The starting design is a 118-residue nanobody modelled against the side of a bacterial dTDP-glucose 4,6-dehydratase, on a largely helical surface.

Target sequence: MLITRSSNNYGPYQYPEKIIPLFITNAVDDQPLPVYGDGRNVRDWLYVDDNCAGIDLVLREGAPGHVYNVGGGNDVQNLDVTRRILALLGKDERLIRFVTDRPGHDRRYAVDCAKLHGLGWAPRISFETGLERTVEWYVTHPEWWRPIKSGEWRAYYQRQYGDLA

Starting nanobody: EVQLQESGGGLVQAGGSLRLSCAASGSIAGINIAGWYRQAPGKQREVVAVILSNGVPYYVDSVKGRFTISRDNAKNTVYLQMNSLKPEDTAVYYCNVYLYRGGPYEEWGKGTLVTVSS

Here is the predicted structure of the unmutated complex.
């Protein structure tokens, strides 16, 4: 039996409750971008293509009974992610709204990828390139995310962020 | 109610140019995100270009460098300048807009045919 553990995935088709698609789609509609705390929390970001390549390699060459971590090596502050998204979209940083941090928001674990690196895997997509591709995808597919954000998702959004004026 | 009127399609030889226009009429507050899509016979409709309310454009790879999307907010009109046309650009081109009118209101044009002969 083989087990993989991935860091924070990002890319196309991610539900807009996740920070990257949430901020892209809010910025497109000139809505506030809710940043928890002071935005200095750090997450490792793993582009979806690199995640799939890592999983595929483990499936083909992994040792039975082993756990393989898959990480992007892209430790980025949430505020930096936010600013990069706004810059890519040509939107004003006045959209940023700092909100009270939530319990469990920082439950992501650091991952040590030495085993997977030993199989010859390394992430190939930089955060800069992956984020550019992700922004382009959401901007060119509003028919995918707009219906999601107009339904019961609004109740979820209100519970998580309250009224952002 | 809001209506979209596309124009500028037609027959052109490979290497030629066309300019598509999409004018929104009716009672509108303004265009948020707008785009051009195309559908070739037997294929699914695909995005060609999108333009944000602030004028930032996005293009599918197959048209980058050849097509330019633009907008005139005073006229509520979106344009697609299509240069260096190829036979594979042959399709019905549709305008799509999202409006600020009481929520995420979407509207589609009826389409304009572009035919590129070899």
């Amino acid at each position: 039996m083989l087990i993989t553990r991935s860091s924070n995935n990002y890319g196309p088709y991610q539900y807009p409750e996740k920070i990257i698609p949430l901020f892209i789609t809010n910025a497109v509609d000139d809505q506030p971008l809710p940043v928890y705390g002071d935005g200095r929390n750090v997450r490792d970001w793993l582009y979806v293509d690199d995640n799939c390549a890592g999983i595929d390699l483990v499936l083909r060459e992994g040792a039975p009974g082993h756990v393989y971590n898959v990480g992007g090596g892209n430790d980025v502050q949430n505020l930096d992610v936010t600013r990069r998204i706004l810059a890519l979209l040509g939107k004003d940083e006045r959209l940023i709204r700092f909100v009270t941090d939530r319990p469990g928001h920082d439950r992501r674990y650091a991952v040590d990828c030495a085993k997977l690196h030993g199989l010859g895997w390394a992430p190939r997509i930089s955060f800069e390139t992956g984020l550019e591709r992700t922004v382009e995808w959401y901007v060119t597919h509003p028919e995918w995310w707009r219906p999601i954000k107009s339904g019961e998702w609004r109740a979820y959004y209100q519970r998580q962020y309250g009224d952002l004026a | 109610e809001v209506q979209l009127q596309e124009s500028g399609g037609g027959l052109v030889q490979a290497g030629g140019s066309l300019r598509l226009s999409c004018a929104a009429s009716g009672s509108i507050a303004g265009i948020n995100i707008a785009g051009w899509y195309r559908q070739a016979p037997g294929k699914q409709r695909e995005v060609v270009a999108v333009i944000l309310s602030n004028g930032v454009p996005y293009y599918v790879d197959s048209v980058k460098g050849r097509f330019t999307i633009s907008r005139d907010n005073a006229k509520n009109t979106v344009y697609l300048q299509m240069n260096s046309l190829k036979p594979e650009d042959t399709a019905v081109y549709y305008c799509n807009v999202y409006l600020y009118r009481g929520g995420p209101y979407e509207e589609w044009g009826k389409g304009t045919l572009v035919t590129v002969s070899s």

Numbering is sequential along each chain, without an antibody scheme. All structures and outcomes are computed predictions, and none has been confirmed by experiment.

CDR2 supplies most of the contacts. Its Val50, Leu52 and Tyr58, with framework Val47, cover a patch that includes target Val28, Leu89, Val135, Val139 and Thr140, while its Ser53 and Asn54 form hydrogen bonds along target Leu89 to Lys91. In CDR3, Tyr98 rests against target Pro142 and Arg146. Framework Lys64 forms a salt bridge with target Glu136, which also lies near the like-charged binder Asp61. Each step changes the parent, meaning the best nanobody so far, and a change is carried forward only where stated.

## Step 1: Position 98

Tyr98→Lys is predicted to be severely damaging. The tyrosine lies against target Pro142 and Arg146, whereas the variant cannot be placed reliably. Losing the ring and bringing a positive charge toward the arginine may both contribute.

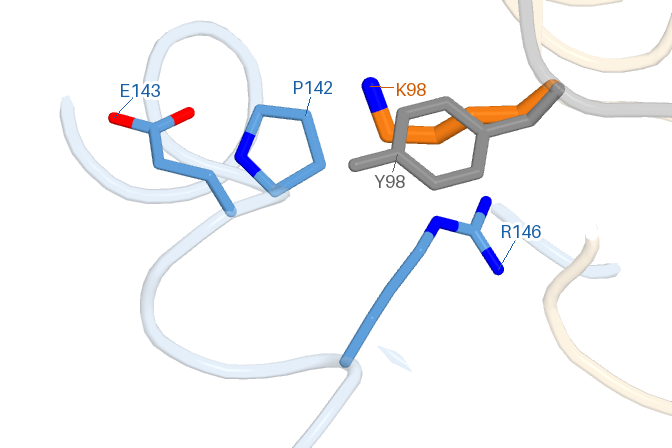
Tyr98→Lys is overlaid on the parent's pose near Pro142 and Arg146, with the old side chain gray, the new one orange and target residues blue. Each close-up shows one of several predicted models, with close polar atoms joined by dashes; the discussion ignores those that don't recur across predictions.

## Step 2: Position 58

With Tyr58→Met, predicted binding is greatly reduced. The tyrosine contacts target Leu89, Val135, Glu136 and Val139 and hydrogen-bonds to the Leu88 backbone. Methionine leaves the pose uncertain, perhaps because a flexible chain cannot reproduce the ring's flat surface.

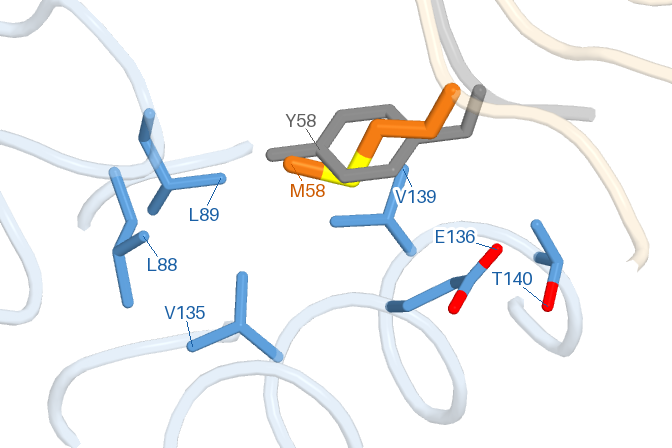
Tyr58→Met is shown beside target Leu88, Leu89 and Val139.

## Step 3: Position 32

The Asn32→Asp variant underperforms badly in silico. This CDR1 asparagine only grazes target Val28, Asp29, Asp30 and Arg146, yet its replacement leaves no dependable pose. The two side chains are similar in shape, so repulsion from the target aspartates is a plausible cause.

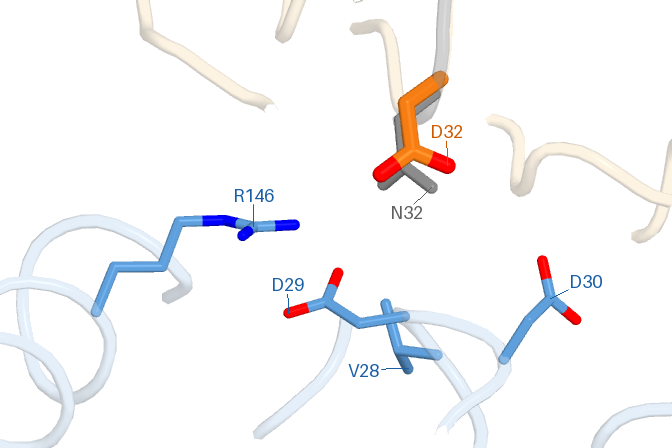
Asn32→Asp is overlaid on the parent's pose near target Asp29 and Asp30.

## Step 4: Position 100

Tyr100→Val is predicted to be tolerated, with no clear gain. Neither side chain makes lasting contact from this CDR3 site. Binder Ile33 gains packing against target Pro142, but the parent is retained.

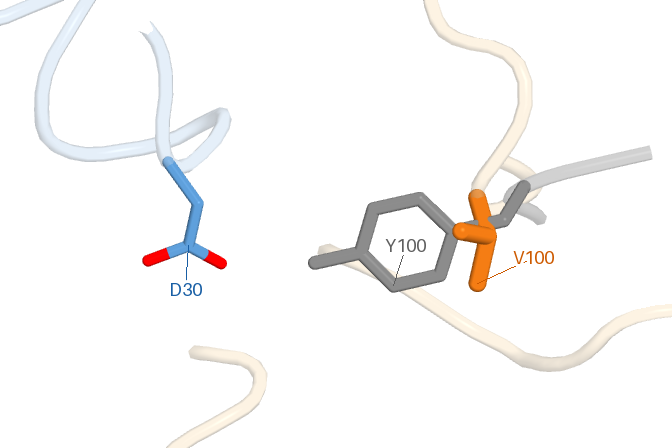
Tyr100→Val is shown with target Asp30.

## Step 5: Position 50

Val50→Thr gives a much poorer predicted binder. Valine sits against target Val139 and Thr140, and the variant has no well-defined placement. Threonine is nearly the same size, which suggests that a hydroxyl is unwelcome in this nonpolar contact.

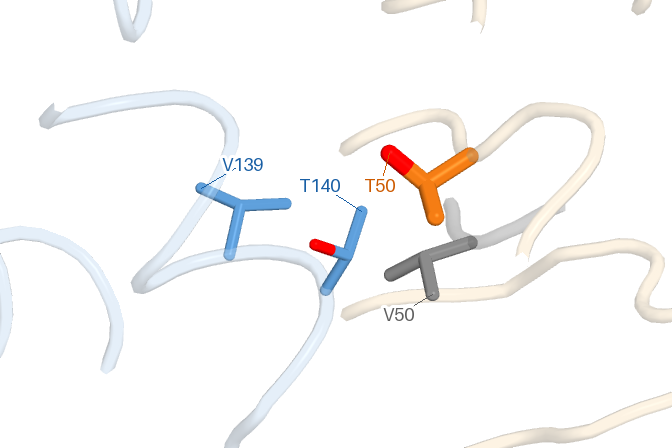
Val50→Thr appears beside target Val139 and Thr140.

## Step 6: Positions 53 and 58

Together, Ser53→Thr and Tyr58→Glu sharply reduce predicted binding. In the parent, the serine hydrogen-bonds to target Lys91 and the tyrosine covers the hydrophobic patch, but the variant's pose is unresolved. A carboxylate near target Glu136 is probably unfavorable, although the two changes cannot be separated.

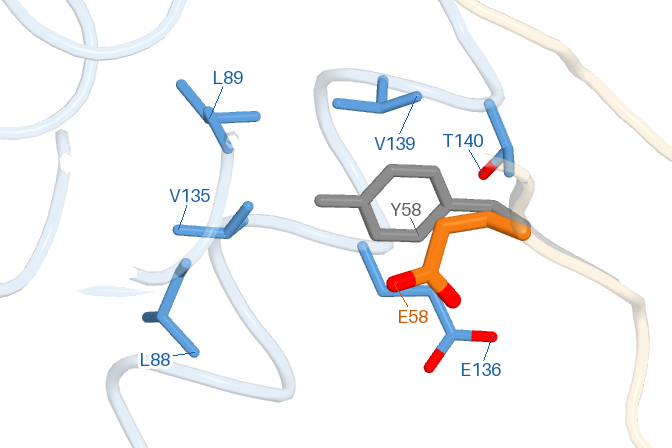
Tyr58→Glu is overlaid on the parent's pose near target Leu89, Glu136 and Val139.

## Step 7: Positions 52 and 100

The variant carrying Leu52→His and Tyr100→Arg is expected to be a far weaker binder. Leucine contacts target Val28 and Leu89, while the tyrosine has no regular partner. A polar ring at the leucine site could explain why no reliable pose emerges, but the arginine may also contribute.

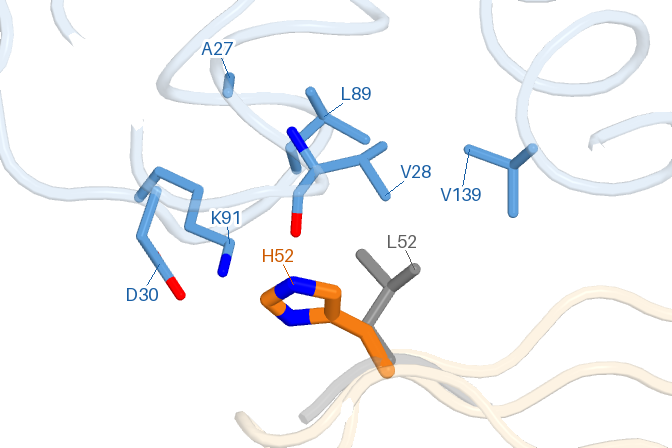
Leu52→His is overlaid on the parent's pose near target Val28 and Leu89.

## Step 8: Position 58

Tyr58→Leu underperforms by a wide margin in silico. The ring's packing and its bond to the target Leu88 backbone give way to an uncertain placement. As with methionine, hydrophobicity alone seems insufficient.

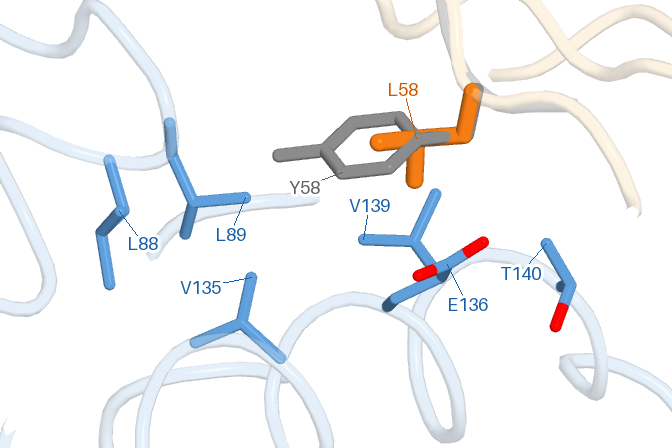
Tyr58→Leu is overlaid on the parent's pose near target Leu89, Val135 and Val139.

## Step 9: Positions 33 and 98

With Ile33→Gln and Tyr98→Gln, predicted binding is improved, and the variant becomes the parent. Ile33 in CDR1 only skims target Val28, Val139 and Arg146, whereas Gln33 hydrogen-bonds to Arg146. Gln98 also bonds to that arginine and packs against it, but loses the tyrosine's contact with target Pro142. Elsewhere, binder Asn32 and Ser53 gain hydrogen bonds to target Asp29 and Asp30, respectively. Amide oxygens are good acceptors for arginine, which may explain the gain, though this step cannot credit either change alone.

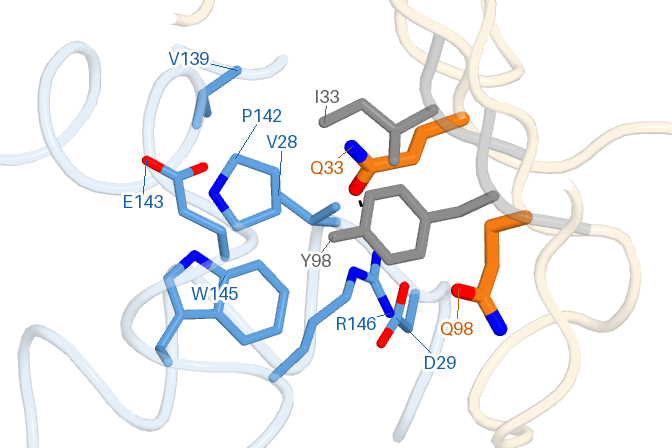
Ile33→Gln and Tyr98→Gln are shown with target Val28, Pro142 and Arg146.

## Step 10: Position 101

Arg101→Glu is predicted to be highly damaging. This CDR3 arginine has no persistent target contact, yet the variant lacks a trustworthy pose. The contacts do not explain the result.

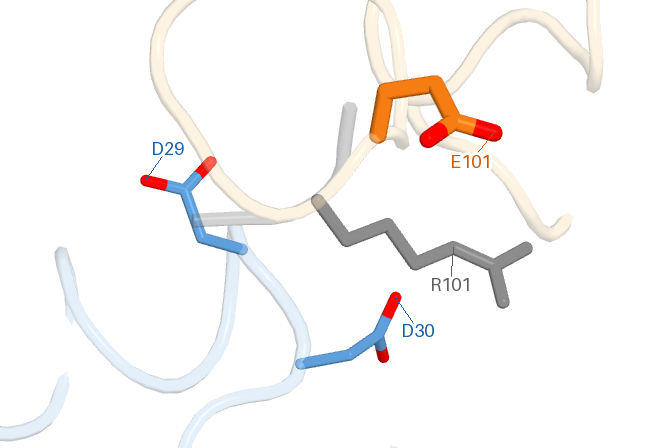
Arg101→Glu is overlaid on the parent's pose with target Asp29 and Asp30.

## Step 11: Positions 32 and 59

Combining Asn32→Ala with Tyr59→Phe yields a poorer predicted binder. Alanine gives up the hydrogen bond to target Asp29. Tyr59 brushes target Glu136 and Thr140, and phenylalanine brushes only Glu136. The lost bond seems the likelier cause, but neither change is tested alone.

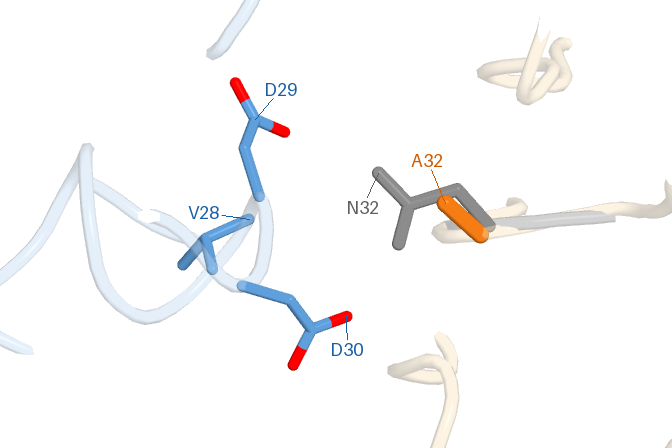
Asn32→Ala appears near target Val28, Asp29 and Asp30.

## Step 12: Position 56

Predicted binding falls steeply with Val56→Arg. The valine makes only glancing contact with target Leu89, and the variant cannot be positioned with confidence. A long, charged side chain may fit poorly at the rim of the hydrophobic patch.

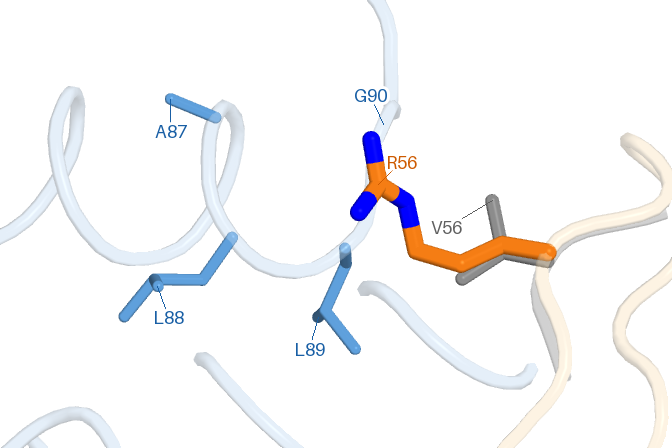
Val56→Arg is shown beside target Leu88, Leu89 and Gly90.

## Step 13: Position 58

Tyr58→Phe outperforms the parent in silico and is carried forward. The ring keeps its contacts with target Leu89, Val135, Glu136 and Val139, while the hydrogen bond to Leu88 disappears. Binder Asn54 now packs against target Lys91, and binder Val56 against Leu89. The ring thus appears to matter more than the hydroxyl, whose removal may let CDR2 settle closer.

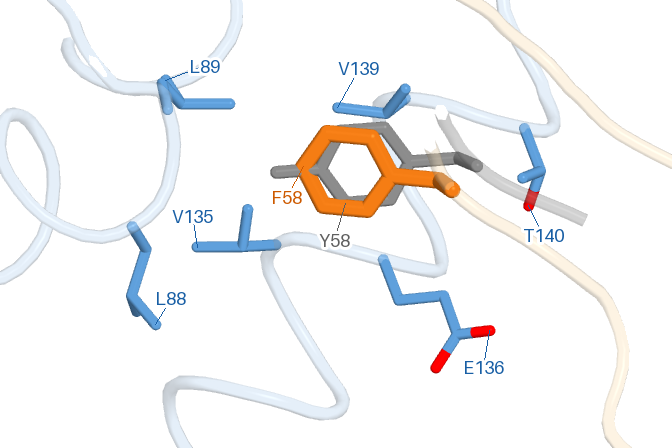
Tyr58→Phe is shown among target Leu88, Leu89, Val135 and Val139.

## Step 14: Position 59

Tyr59→Leu leaves predicted binding essentially unchanged and is not kept. In this parent the tyrosine has no consistent contact, and leucine only just reaches target Glu136, as befits a peripheral site.

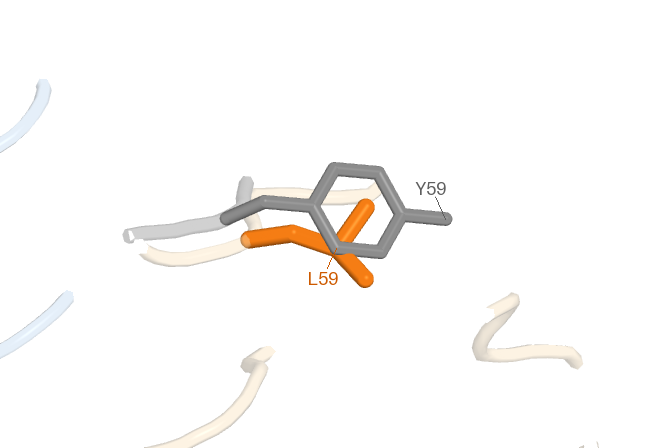
Tyr59→Leu is shown with no target residue close enough to draw.

## Step 15: Position 58

Phe58→His is expected to make a much weaker binder. Histidine hydrogen-bonds to target Glu136 and still packs against it and Val139, but no longer against Leu89 or Val135. The binder's Tyr59 backbone also gains a bond to Glu136, while Lys64 loses its salt bridge and Asp61 its like-charge approach to that residue. The new polar contacts apparently cannot repay the lost packing and ion pair.

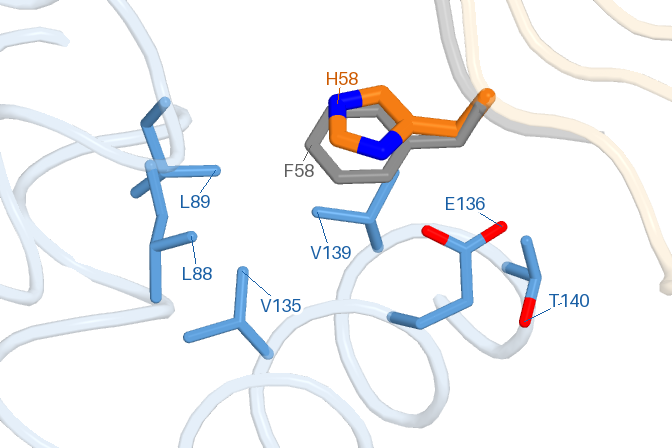
Phe58→His appears beside target Leu89, Val135, Glu136 and Val139.

## Step 16: Position 98

Gln98→Tyr is predicted to be advantageous, and this reversion is adopted. In the current parent, glutamine only packs against target Arg146, whereas tyrosine reaches Pro142 as well. A broad aromatic face probably suits both partners. The result also suggests that Gln33 drove the gain in step 9, although the background has since changed.

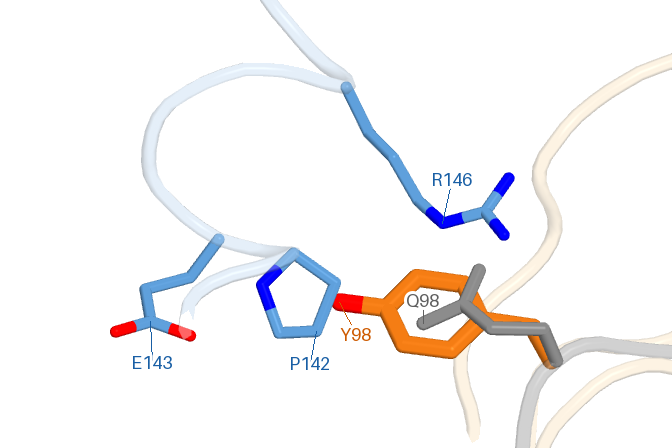
Gln98→Tyr is shown with target Pro142, Glu143 and Arg146.

## Step 17: Position 101

On this parent, Arg101→Glu is predicted to be tolerated, but it brings no gain and is not kept. Neither residue holds a contact with the target. The contrast with step 10 may mean that an interface with Phe58 and Tyr98 better withstands peripheral changes, though the contacts do not establish this.

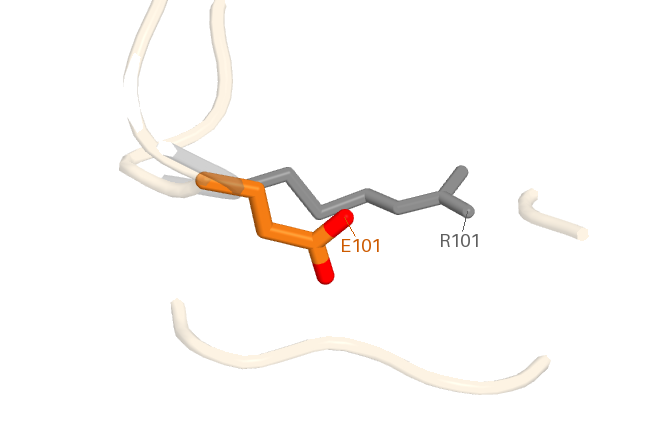
Arg101→Glu is shown with no target residue within drawing range.

## The resulting design

Best design overall: EVQLQESGGGLVQAGGSLRLSCAASGSIAGINQAGWYRQAPGKQREVVAVILSNGVPFYVDSVKGRFTISRDNAKNTVYLQMNSLKPEDTAVYYCNVYLYRGGPYEEWGKGTLVTVSS

This nanobody differs from the start only by Ile33→Gln and Tyr58→Phe, yet it is a far better predicted binder, with a confidently modelled interface.

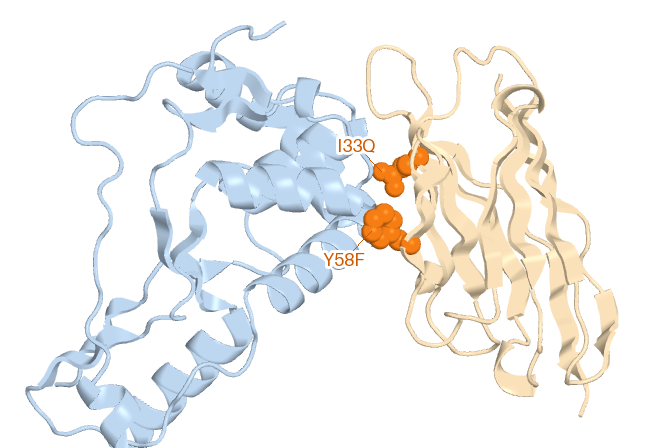
The final complex shows the target in pale blue and the binder in pale orange, with Gln33 and Phe58 as orange spheres.

The predictions favor a nonpolar center with polar edges. At binder position 58, phenylalanine best covers target Leu89, Val135 and Val139, ahead of tyrosine and well ahead of methionine, leucine or histidine. Binder Val47, Val50, Leu52 and Val56 complete the hydrophobic surface. Target Pro142 and Arg146 are best met by an aromatic Tyr98 and a hydrogen-bonding Gln33, with binder Pro104 also lying against the arginine.

At the edges, small neutral polar side chains provide hydrogen bonds: binder Asn32 to target Asp29, Ser53 to Asp30 and Lys91, and Asn54 to the backbone of Leu89 and Gly90. Binder Lys64 pairs with target Glu136. The predictions disfavor a hydroxyl at binder position 50, an acid at 32, arginine at 56 and lysine at 98. Positions 59, 100 and 101 accept some changes without benefit, though at 101 that tolerance depends on the parent.